Researcher: What surface of the target, a gamma-glutamylcyclotransferase from Gammaproteobacteria, does this helical minibinder cover?

The target sequence is MTIRVAVYGTLKKGLSNAHYLEHAHYLGTDCLTDIVLYDLGPWPGARLEASLGIDVEVYEIDTNQLQQLDELEDYDAIEPRNGMYDRIQIETRFGLAWVYLYLLPVEGRPRICSGGWLPGEGRDHRNMNDMEETTI

The starting binder is SSIKELANDFLDYLLPVYNHKLERIDERSDLSGEEKEKEKEELRKKYEDVVKEIREEAEELIAKGETEEKAHAVFADLVIYGMR

Predicted structure:
């Protein structure tokens, strides 16, 4: 069974959790307008909201890898509201892929409407205003 | 100083996670009031332990001159798995 995941945060190449995908088959990049990111501090969370395009990396994974990612994201398959992230299938240029969606309130968190979570110190977005909407 | 700021970022993230899990326990229709209180107490202990560990690890990482990248990985593991 072919399973794909599209990742936007610390699972991306060169970021702190990239090792979870080190044995996965990397398919390429895409830019998703169906999601927006919120800056949660140490990492981002996506919401199903229209954006100007969020950069993602798409991987082909097996069921064991999906289970490991579900544990990482605190996804509860029986009752997603008990976990920190839900996941849904979103169309990518490589086919449908799972995308993790943050379930807790995002009021007051900086919003990232284009681009993505940048490589670096993991705090790059805390003190930046370049990714927040400042236009009408 | 930057490791201390990072530790505070993780602690600020952890608090709403803890509150969310408490709310989910209170919403369980399959648990008695006594069972709910037991689970909330166990969660509180885990939360307090994670807070303590983040603070202790921050001091140790600073003393060793570790990088912010290393500190991020250490704190991430504590936050992700500490209340499981």
């Amino acid at each position: 069974m072919t399973i794909r995941v599209a990742v936007y945060g610390t699972l991306k190449k060169g970021l702190s959790n990239a090792h979870y995908l080190e044995h996965a088959h990397y398919l390429g990049t895409d830019c998703l307008t169906d999601i927006v990111l919120y800056d949660l501090g140490p990492w981002p969370g996506a919401r199903l909201e229209a954006s100007l395009g969020i950069d993602v990396e798409v991987y082909e994974i097996d069921t064991n890898q999906l289970q490991q990612l579900d544990e990482l994201e605190d996804y509860d398959a029986i009752e997603p509201r008990n976990g920190m992230y839900d996941r849904i299938q979103i169309e990518t240029r490589f086919g449908l892929a799972w995308v993790y969606l943050y379930l807790l309130p995002v009021e007051g968190r900086p919003r990232i409407c284009s681009g993505g979570w940048l490589p670096g110190e993991g705090r790059d977005h805390r003190n930046m205003n370049d990714m927040e909407e400042t236009t009408i | 100083s930057s490791i201390k700021e990072l530790a505070n970022d993780f602690l600020d993230y952890l608090l709403p996670v803890y509150n969310h899990k408490l709310e989910r326990i209170d919403e369980r229709s399959d648990l008695s009031g006594e069972e709910k209180e037991k689970e909330k107490e166990e969660l509180r202990k885990k939360y307090e332990d994670v807070v303590k560990e983040i603070r202790e690890e921050a001091e140790e990482l600073i003393a060793k001159g570790e990088t912010e990248e290393k500190a991020h990985a250490v704190f991430a593991d504590l936050v992700i798995y500490g209340m499981r």

Modeller: Mostly loops, including target P42 and W43, along with neighbouring helix residues such as L72 and R81. The binder meets them with its first and third helices and its tail. All structures and outcomes here are computed predictions, not laboratory measurements.

Researcher: What is the expected effect of replacing binder E with D at position 5, L with K at 6 and R with K at 24?

Modeller: In the first helix, E5 and L6 have no steady partners, while R24 hydrogen bonds to target N82 and the R81 backbone. The mutant is expected to bind less well. It has no reliable placement on the target, and the three replacements cannot be separated.

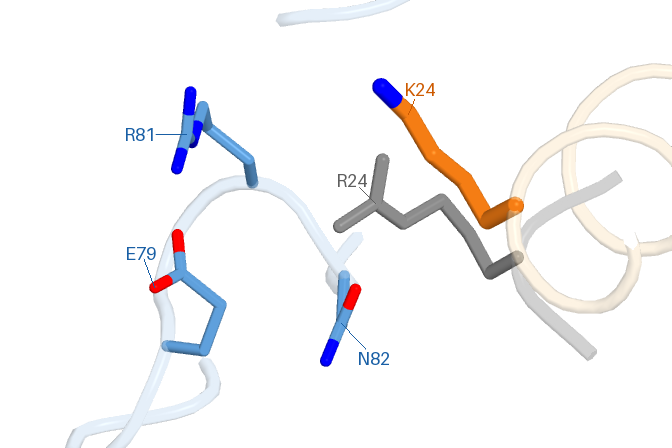
R to K at binder position 24 near target E79, R81 and N82, with the old side chain gray, the new orange and target residues blue. Each close-up shows one of several predicted models, with close polar atoms joined by dashes; only those that persist from model to model count as bonds in the text.

Researcher: How would R to Q at position 84 change the interaction?

Modeller: This tail arginine forms a salt bridge with target D74 and hydrogen bonds to the E71 backbone. Predicted binding stays about the same. Glutamine keeps the backbone bond and loses D74, suggesting that this salt bridge is dispensable.

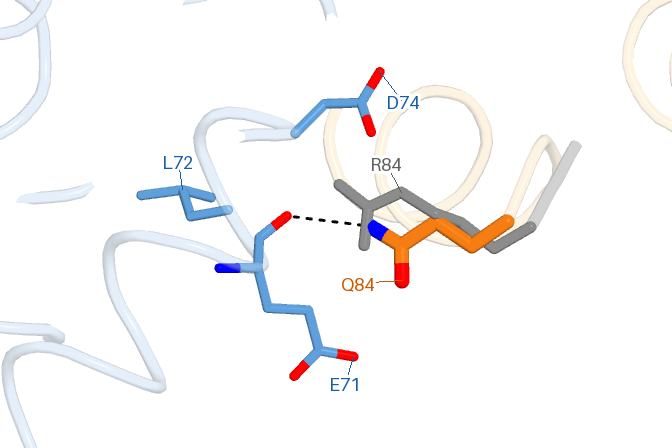
R to Q at position 84, beside target E71, L72 and D74.

Researcher: Would D to E at position 9, F to Y at 10 and Y to K at 13 give me a better binder?

Modeller: D9 grazes target P42 and R123. F10 and Y13 both lie against target P42 and W43, with Y13 also reaching L40 and hydrogen bonding to W43. The prediction is a far worse binder, with no dependable pose. A charge on this hydrophobic patch may be costly, though no replacement is isolated.

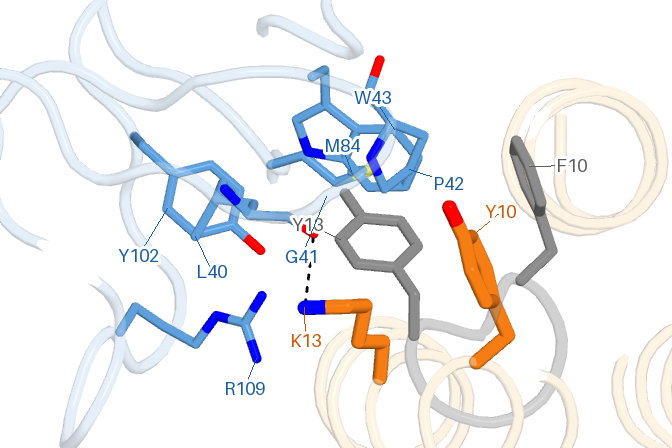
Y to K at position 13 and F to Y at 10, near target L40, P42 and W43.

Researcher: Would you expect E to F at position 5, L to A at 6 and F to L at 10 to help engagement?

Modeller: Of these, only F10 has steady partners, target P42 and W43. The mutant is predicted to engage less well, and its position is uncertain. Leucine may be a poor substitute for a flat ring against proline and tryptophan, but the other replacements could contribute.

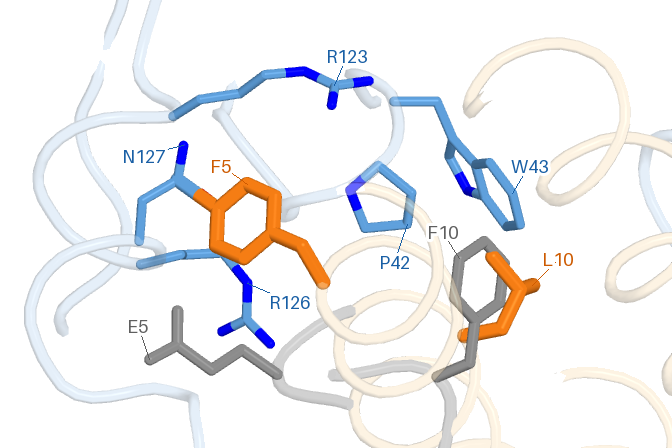
F to L at position 10 and E to F at 5, near target P42, W43 and R123.

Researcher: Would E to H at position 5, D to Y at 9 and Y to S at 81 raise or lower binding?

Modeller: E5 has no steady partner, D9 brushes target R123, and Y81 in the third helix hydrogen bonds to target Y20. They are predicted to lower it sharply, leaving no clear pose. Losing an acid near R123 could matter, as could shortening Y81.

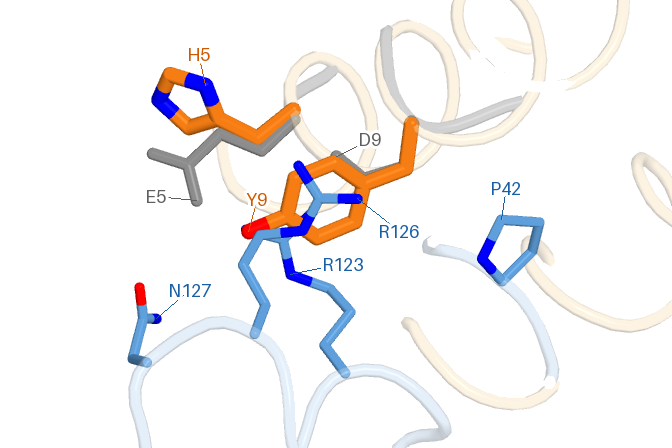
D to Y at position 9 and E to H at 5, overlaid on the earlier pose near target P42, R123 and R126.

Researcher: With D to Q at position 9, D to E at 12 and P to E at 16, does the mutant bind more or less avidly?

Modeller: These first-helix residues only skim the target, D9 at P42 and R123, D12 at R109 and P16 at L104. Less avidly, by prediction, and without a settled pose. Such light contacts do not explain the loss.

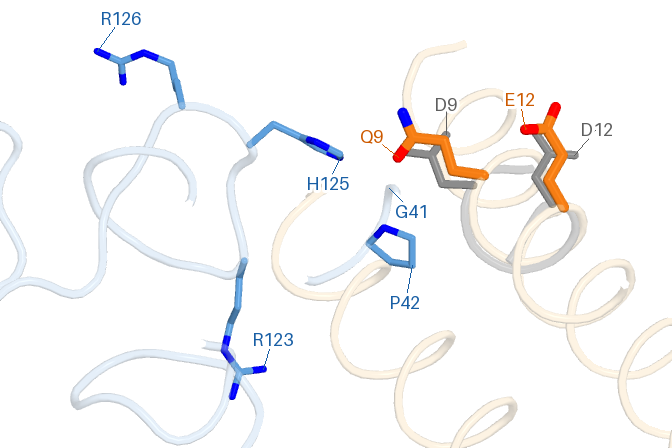
D to Q at position 9 and D to E at 12, near target P42, R123 and H125.

Researcher: What should I expect from F to W at position 10 alone?

Modeller: F10 rests on target P42 and W43. The replacement is expected to diminish binding greatly, and no trustworthy pose remains. Tryptophan is still aromatic, so the likely problem is that its larger ring does not fit.

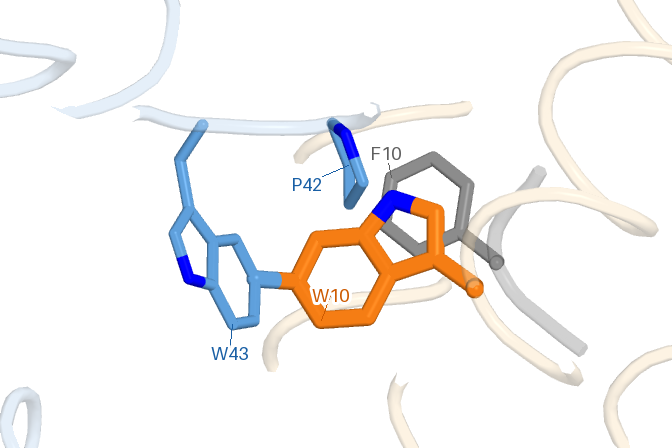
F to W at position 10, beside target P42 and W43.

Researcher: How would L to M at position 6, R to D at 24 and A to K at 76 change the interaction?

Modeller: L6 lacks a steady partner, R24 meets target R81 and N82, and A76 in the third helix sits against target W43. They are predicted to weaken it, with the binder's placement unresolved. A long, charged lysine could crowd W43, although it is not tested alone.

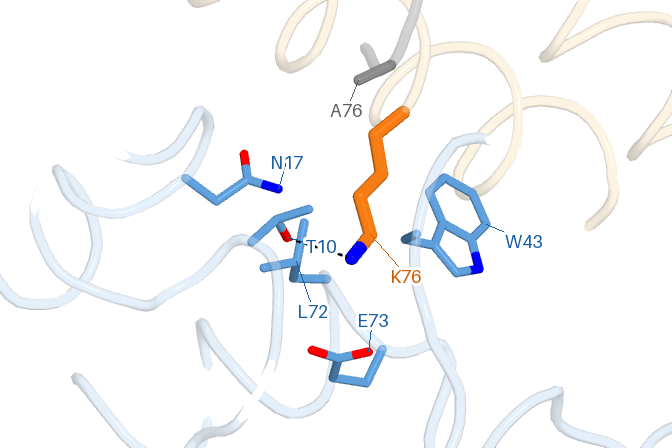
A to K at position 76, near target N17, W43 and L72.

Researcher: Would ordering L to P at position 6, F to M at 10 and K to Q at 21 get me a better binder?

Modeller: L6 is mostly clear of the target, F10 covers target P42 and W43, and K21 forms a salt bridge with target D74. A far worse binder is predicted, with no convincing pose. Proline can disrupt a helix, and a ring and a charge disappear too, so several causes are plausible.

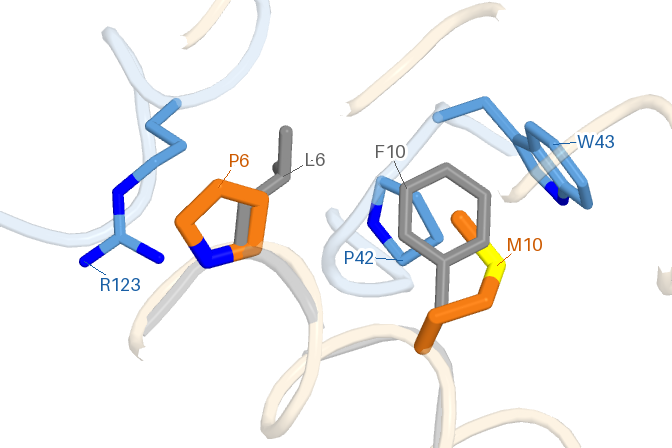
F to M at position 10 and L to P at 6, overlaid on the earlier pose near target P42, W43 and R123.

Researcher: Would K to N at position 21, I to M at 80 and R to N at 84 help it engage?

Modeller: K21 and R84 both pair with target D74, while I80 lies against target W43 and L72. They are expected to hinder engagement, and the pose becomes unreliable. Removing both positive partners of D74 may cost more than removing one, though methionine could also be responsible.

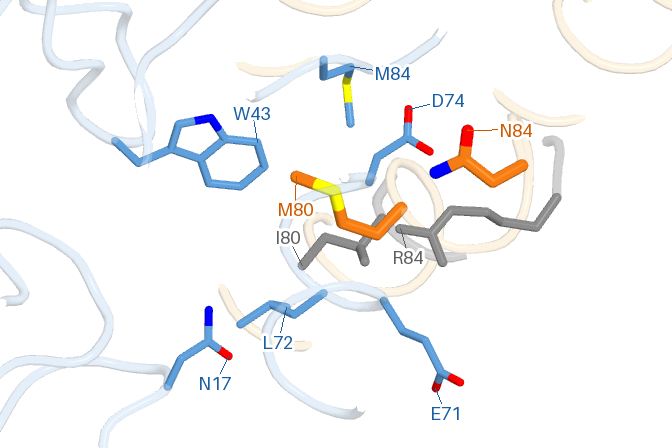
I to M at position 80 and R to N at 84, near target W43, L72 and D74.

Researcher: Do L to A at position 6, F to Y at 10 and V to K at 79 raise or lower binding?

Modeller: L6 makes no lasting contact, while F10 and V79 meet target W43 from different helices. They lower predicted binding, with no firm placement. An added hydroxyl or charge may suit this nonpolar patch poorly.

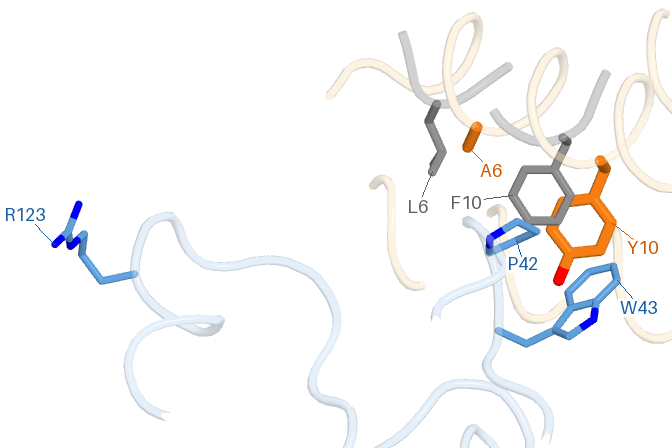
F to Y at position 10 and L to A at 6, near target P42, W43 and R123.

Researcher: Does A to G at position 76 make it bind more or less avidly?

Modeller: The alanine's methyl group touches target W43. The mutant is predicted to bind more avidly and becomes the best design so far. Glycine only grazes W43. It usually destabilizes helices, but here the freed space may let the binder settle better around the tryptophan.

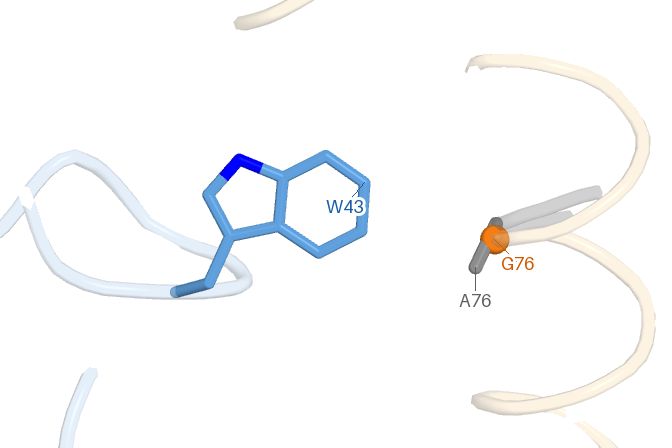
A to G at position 76, beside target W43.

Researcher: With G76 carried forward, what is the expected effect of V to I at position 79?

Modeller: V79 leans on target W43. Isoleucine is expected to diminish binding. It makes no steady contact, binder I80 loses W43, and binder R84 loses its hold on target E71 and D74, although binder Y13 gains target M84 and Y102. The extra bulk may displace the end of the third helix.

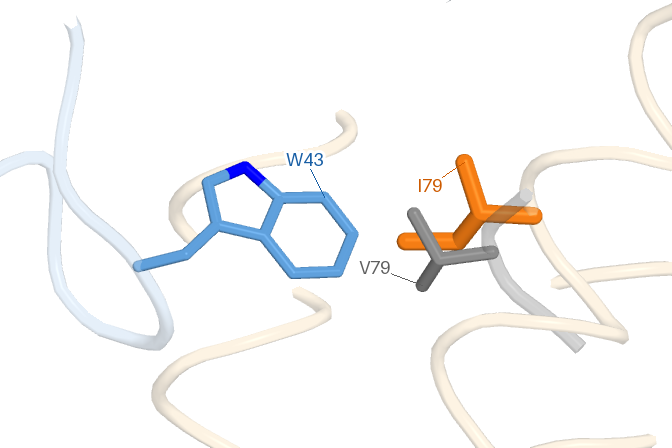
V to I at position 79, beside target W43.

Researcher: How would R to G at position 24 change the interaction?

Modeller: R24 hydrogen bonds to target N82 and lies against target R81, another positive charge. Predicted binding is essentially unchanged, so arginine stays. Glycine has no steady partner, while binder Y13 gains target Y102 and binder R84 rests against target E71. Relief from repulsion may offset the lost bond.

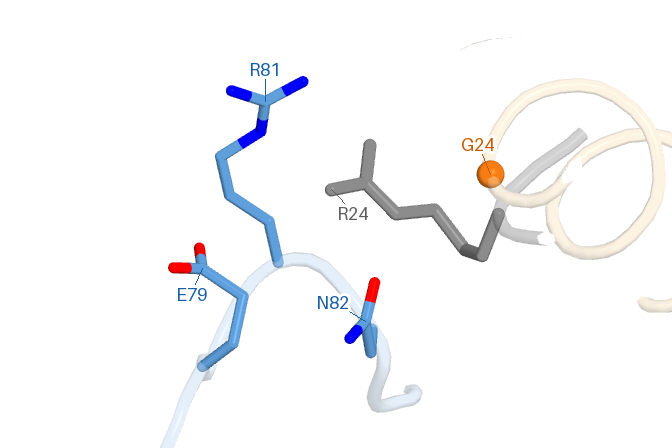
R to G at position 24, near target E79, R81 and N82.

Researcher: Would D to E at position 9, P to K at 16 and E to I at 68 improve on the best design so far?

Modeller: In that design D9 forms a salt bridge with target R123 and a hydrogen bond with H125. P16 brushes target L104, and E68 has no steady partner. A far worse binder is predicted. The pose shifts, E9 only skims target G41 and P42, and K16 approaches the like charge of target R109. Binder V79 loses target W43, and binder R84 loses target D74. Lost pairing and new repulsion probably both contribute.

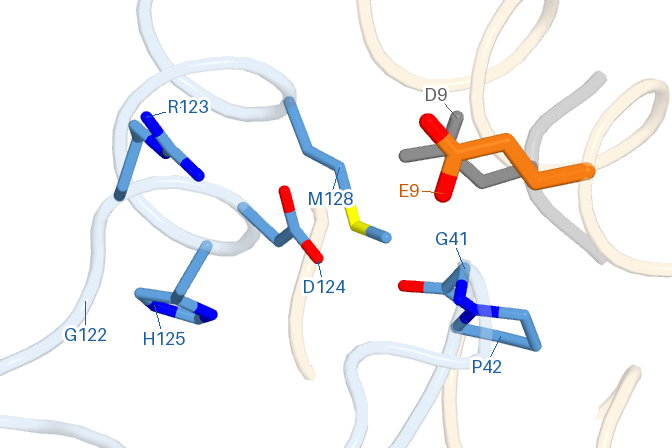
D to E at position 9, near target P42, R123 and H125.

Researcher: Would you expect F to I at position 10, R to H at 24 and R to K at 84 to help?

Modeller: F10 contacts target P42 and W43, R24 target R81 and N82, and R84 target E71 and D74. They are predicted to hinder engagement severely, leaving no credible pose. Positions 24 and 84 have each tolerated a replacement, so losing phenylalanine is the likeliest cause.

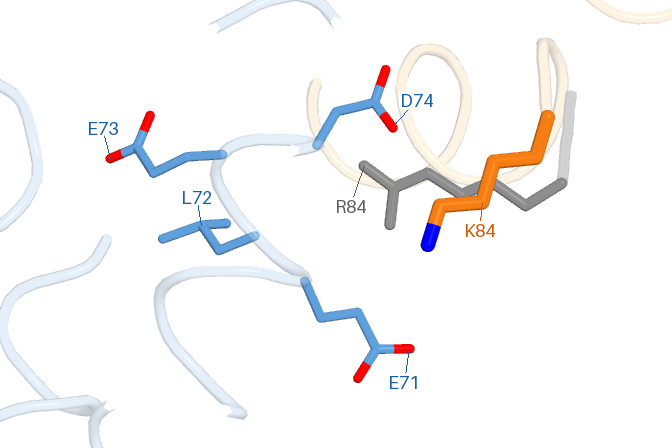
R to K at position 84, near target E71, L72 and D74.

Researcher: Would R to H at position 84 raise or lower binding?

Modeller: R84 bonds to the target E71 backbone and touches D74. Neither: predicted binding is about level, and the replacement is not kept. Histidine rests against E71, and binder Y13 gains target M84. The tail again seems tolerant.

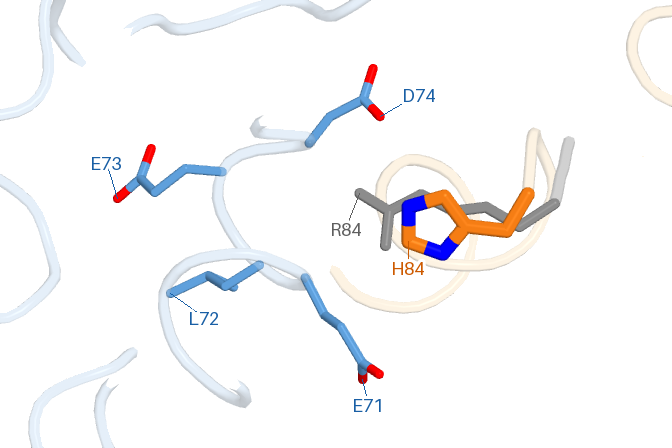
R to H at position 84, near target E71, L72 and D74.

Researcher: With P to A at position 16, I to Q at 80 and R to Q at 84, is binding more or less avid?

Modeller: P16 skims target L104, I80 contacts target W43 and L72, and R84 reaches target E71 and D74. It is predicted to be more avid, and this is now the best design so far. A16 still skims L104, Q80 keeps both partners, and Q84 just brushes E71. Binder D9 gains target G41, and binder Y13 gains target M84. Alanine may regularize the helix, and glutamine may suit the patch's polar edge, but neither is isolated.

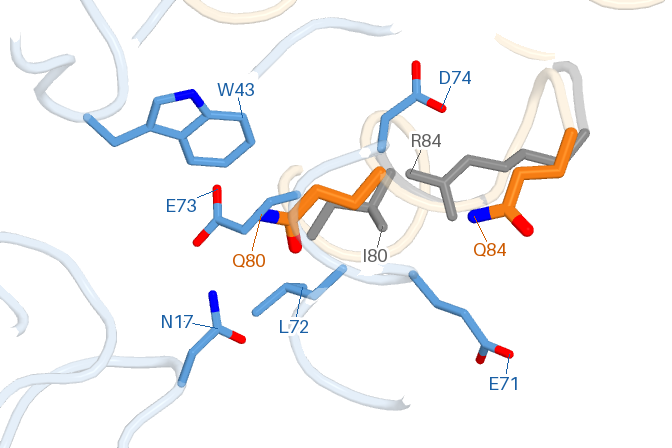
I to Q at position 80 and R to Q at 84, near target N17, W43, E71 and L72.

Researcher: Building on that, what is expected from K to R at position 40, E to Q at 69 and Y to H at 81?

Modeller: K40 in the second helix and E69 in the third have no steady partners. Y81 hydrogen bonds to target Y20 and touches target L72. The mutant is expected to bind better and becomes the best design so far. R40 and Q69 also lack partners, and H81 only grazes Y20, so the contacts do not explain the gain.

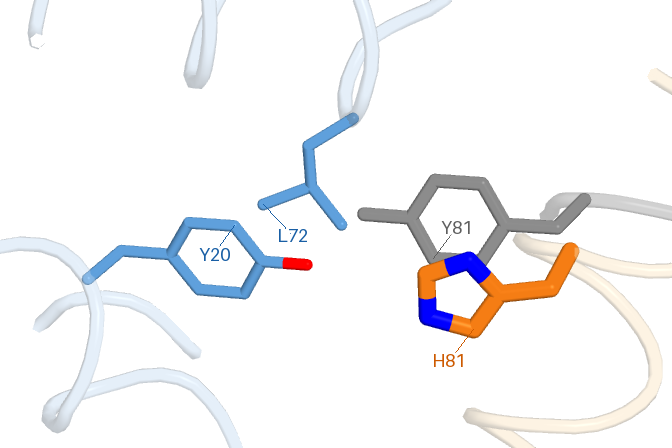
Y to H at position 81, near target Y20 and L72.

Researcher: Which design is best overall?

Modeller: That one, carrying A16, R40, Q69, G76, Q80, H81 and Q84. It is predicted to bind far better than the start, with a confidently modelled interface.

Its sequence is SSIKELANDFLDYLLAVYNHKLERIDERSDLSGEEKEKEREELRKKYEDVVKEIREEAEELIAKGETEQKAHAVFGDLVQHGMQ

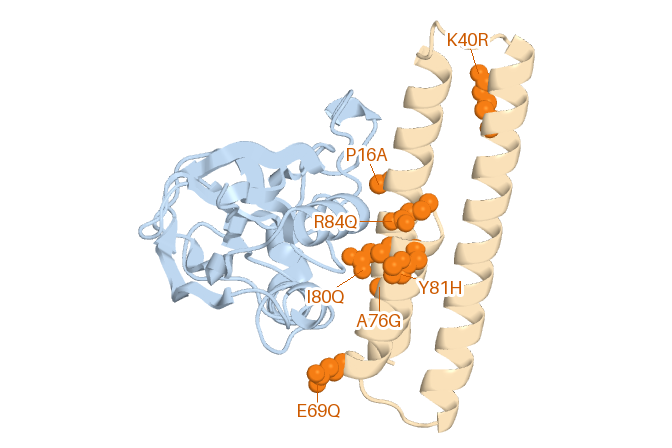
The final complex, with the target pale blue, the binder pale orange and side chains that differ from the start as orange spheres.

Researcher: What does this target want from a binder?

Modeller: The predictions favor a close fit around target P42 and W43. Binder F10 and Y13 supply aromatic rings, with Y13 extending to target L40, M84 and Y102. The third helix does best with glycine at 76 and valine at 79, while Q80 contacts target W43 and L72 and hydrogen bonds to N17.

Around that core, the favored design pairs binder D9 with target R123 and binder K21 with target D74, and binder H20 and H72 hydrogen bond to the target backbone. Positions 24 and 84 appear more forgiving. The predictions argue against extra bulk at 10 or 79 and, less directly, against losing the ring at 10 or placing lysine beside target W43 or R109.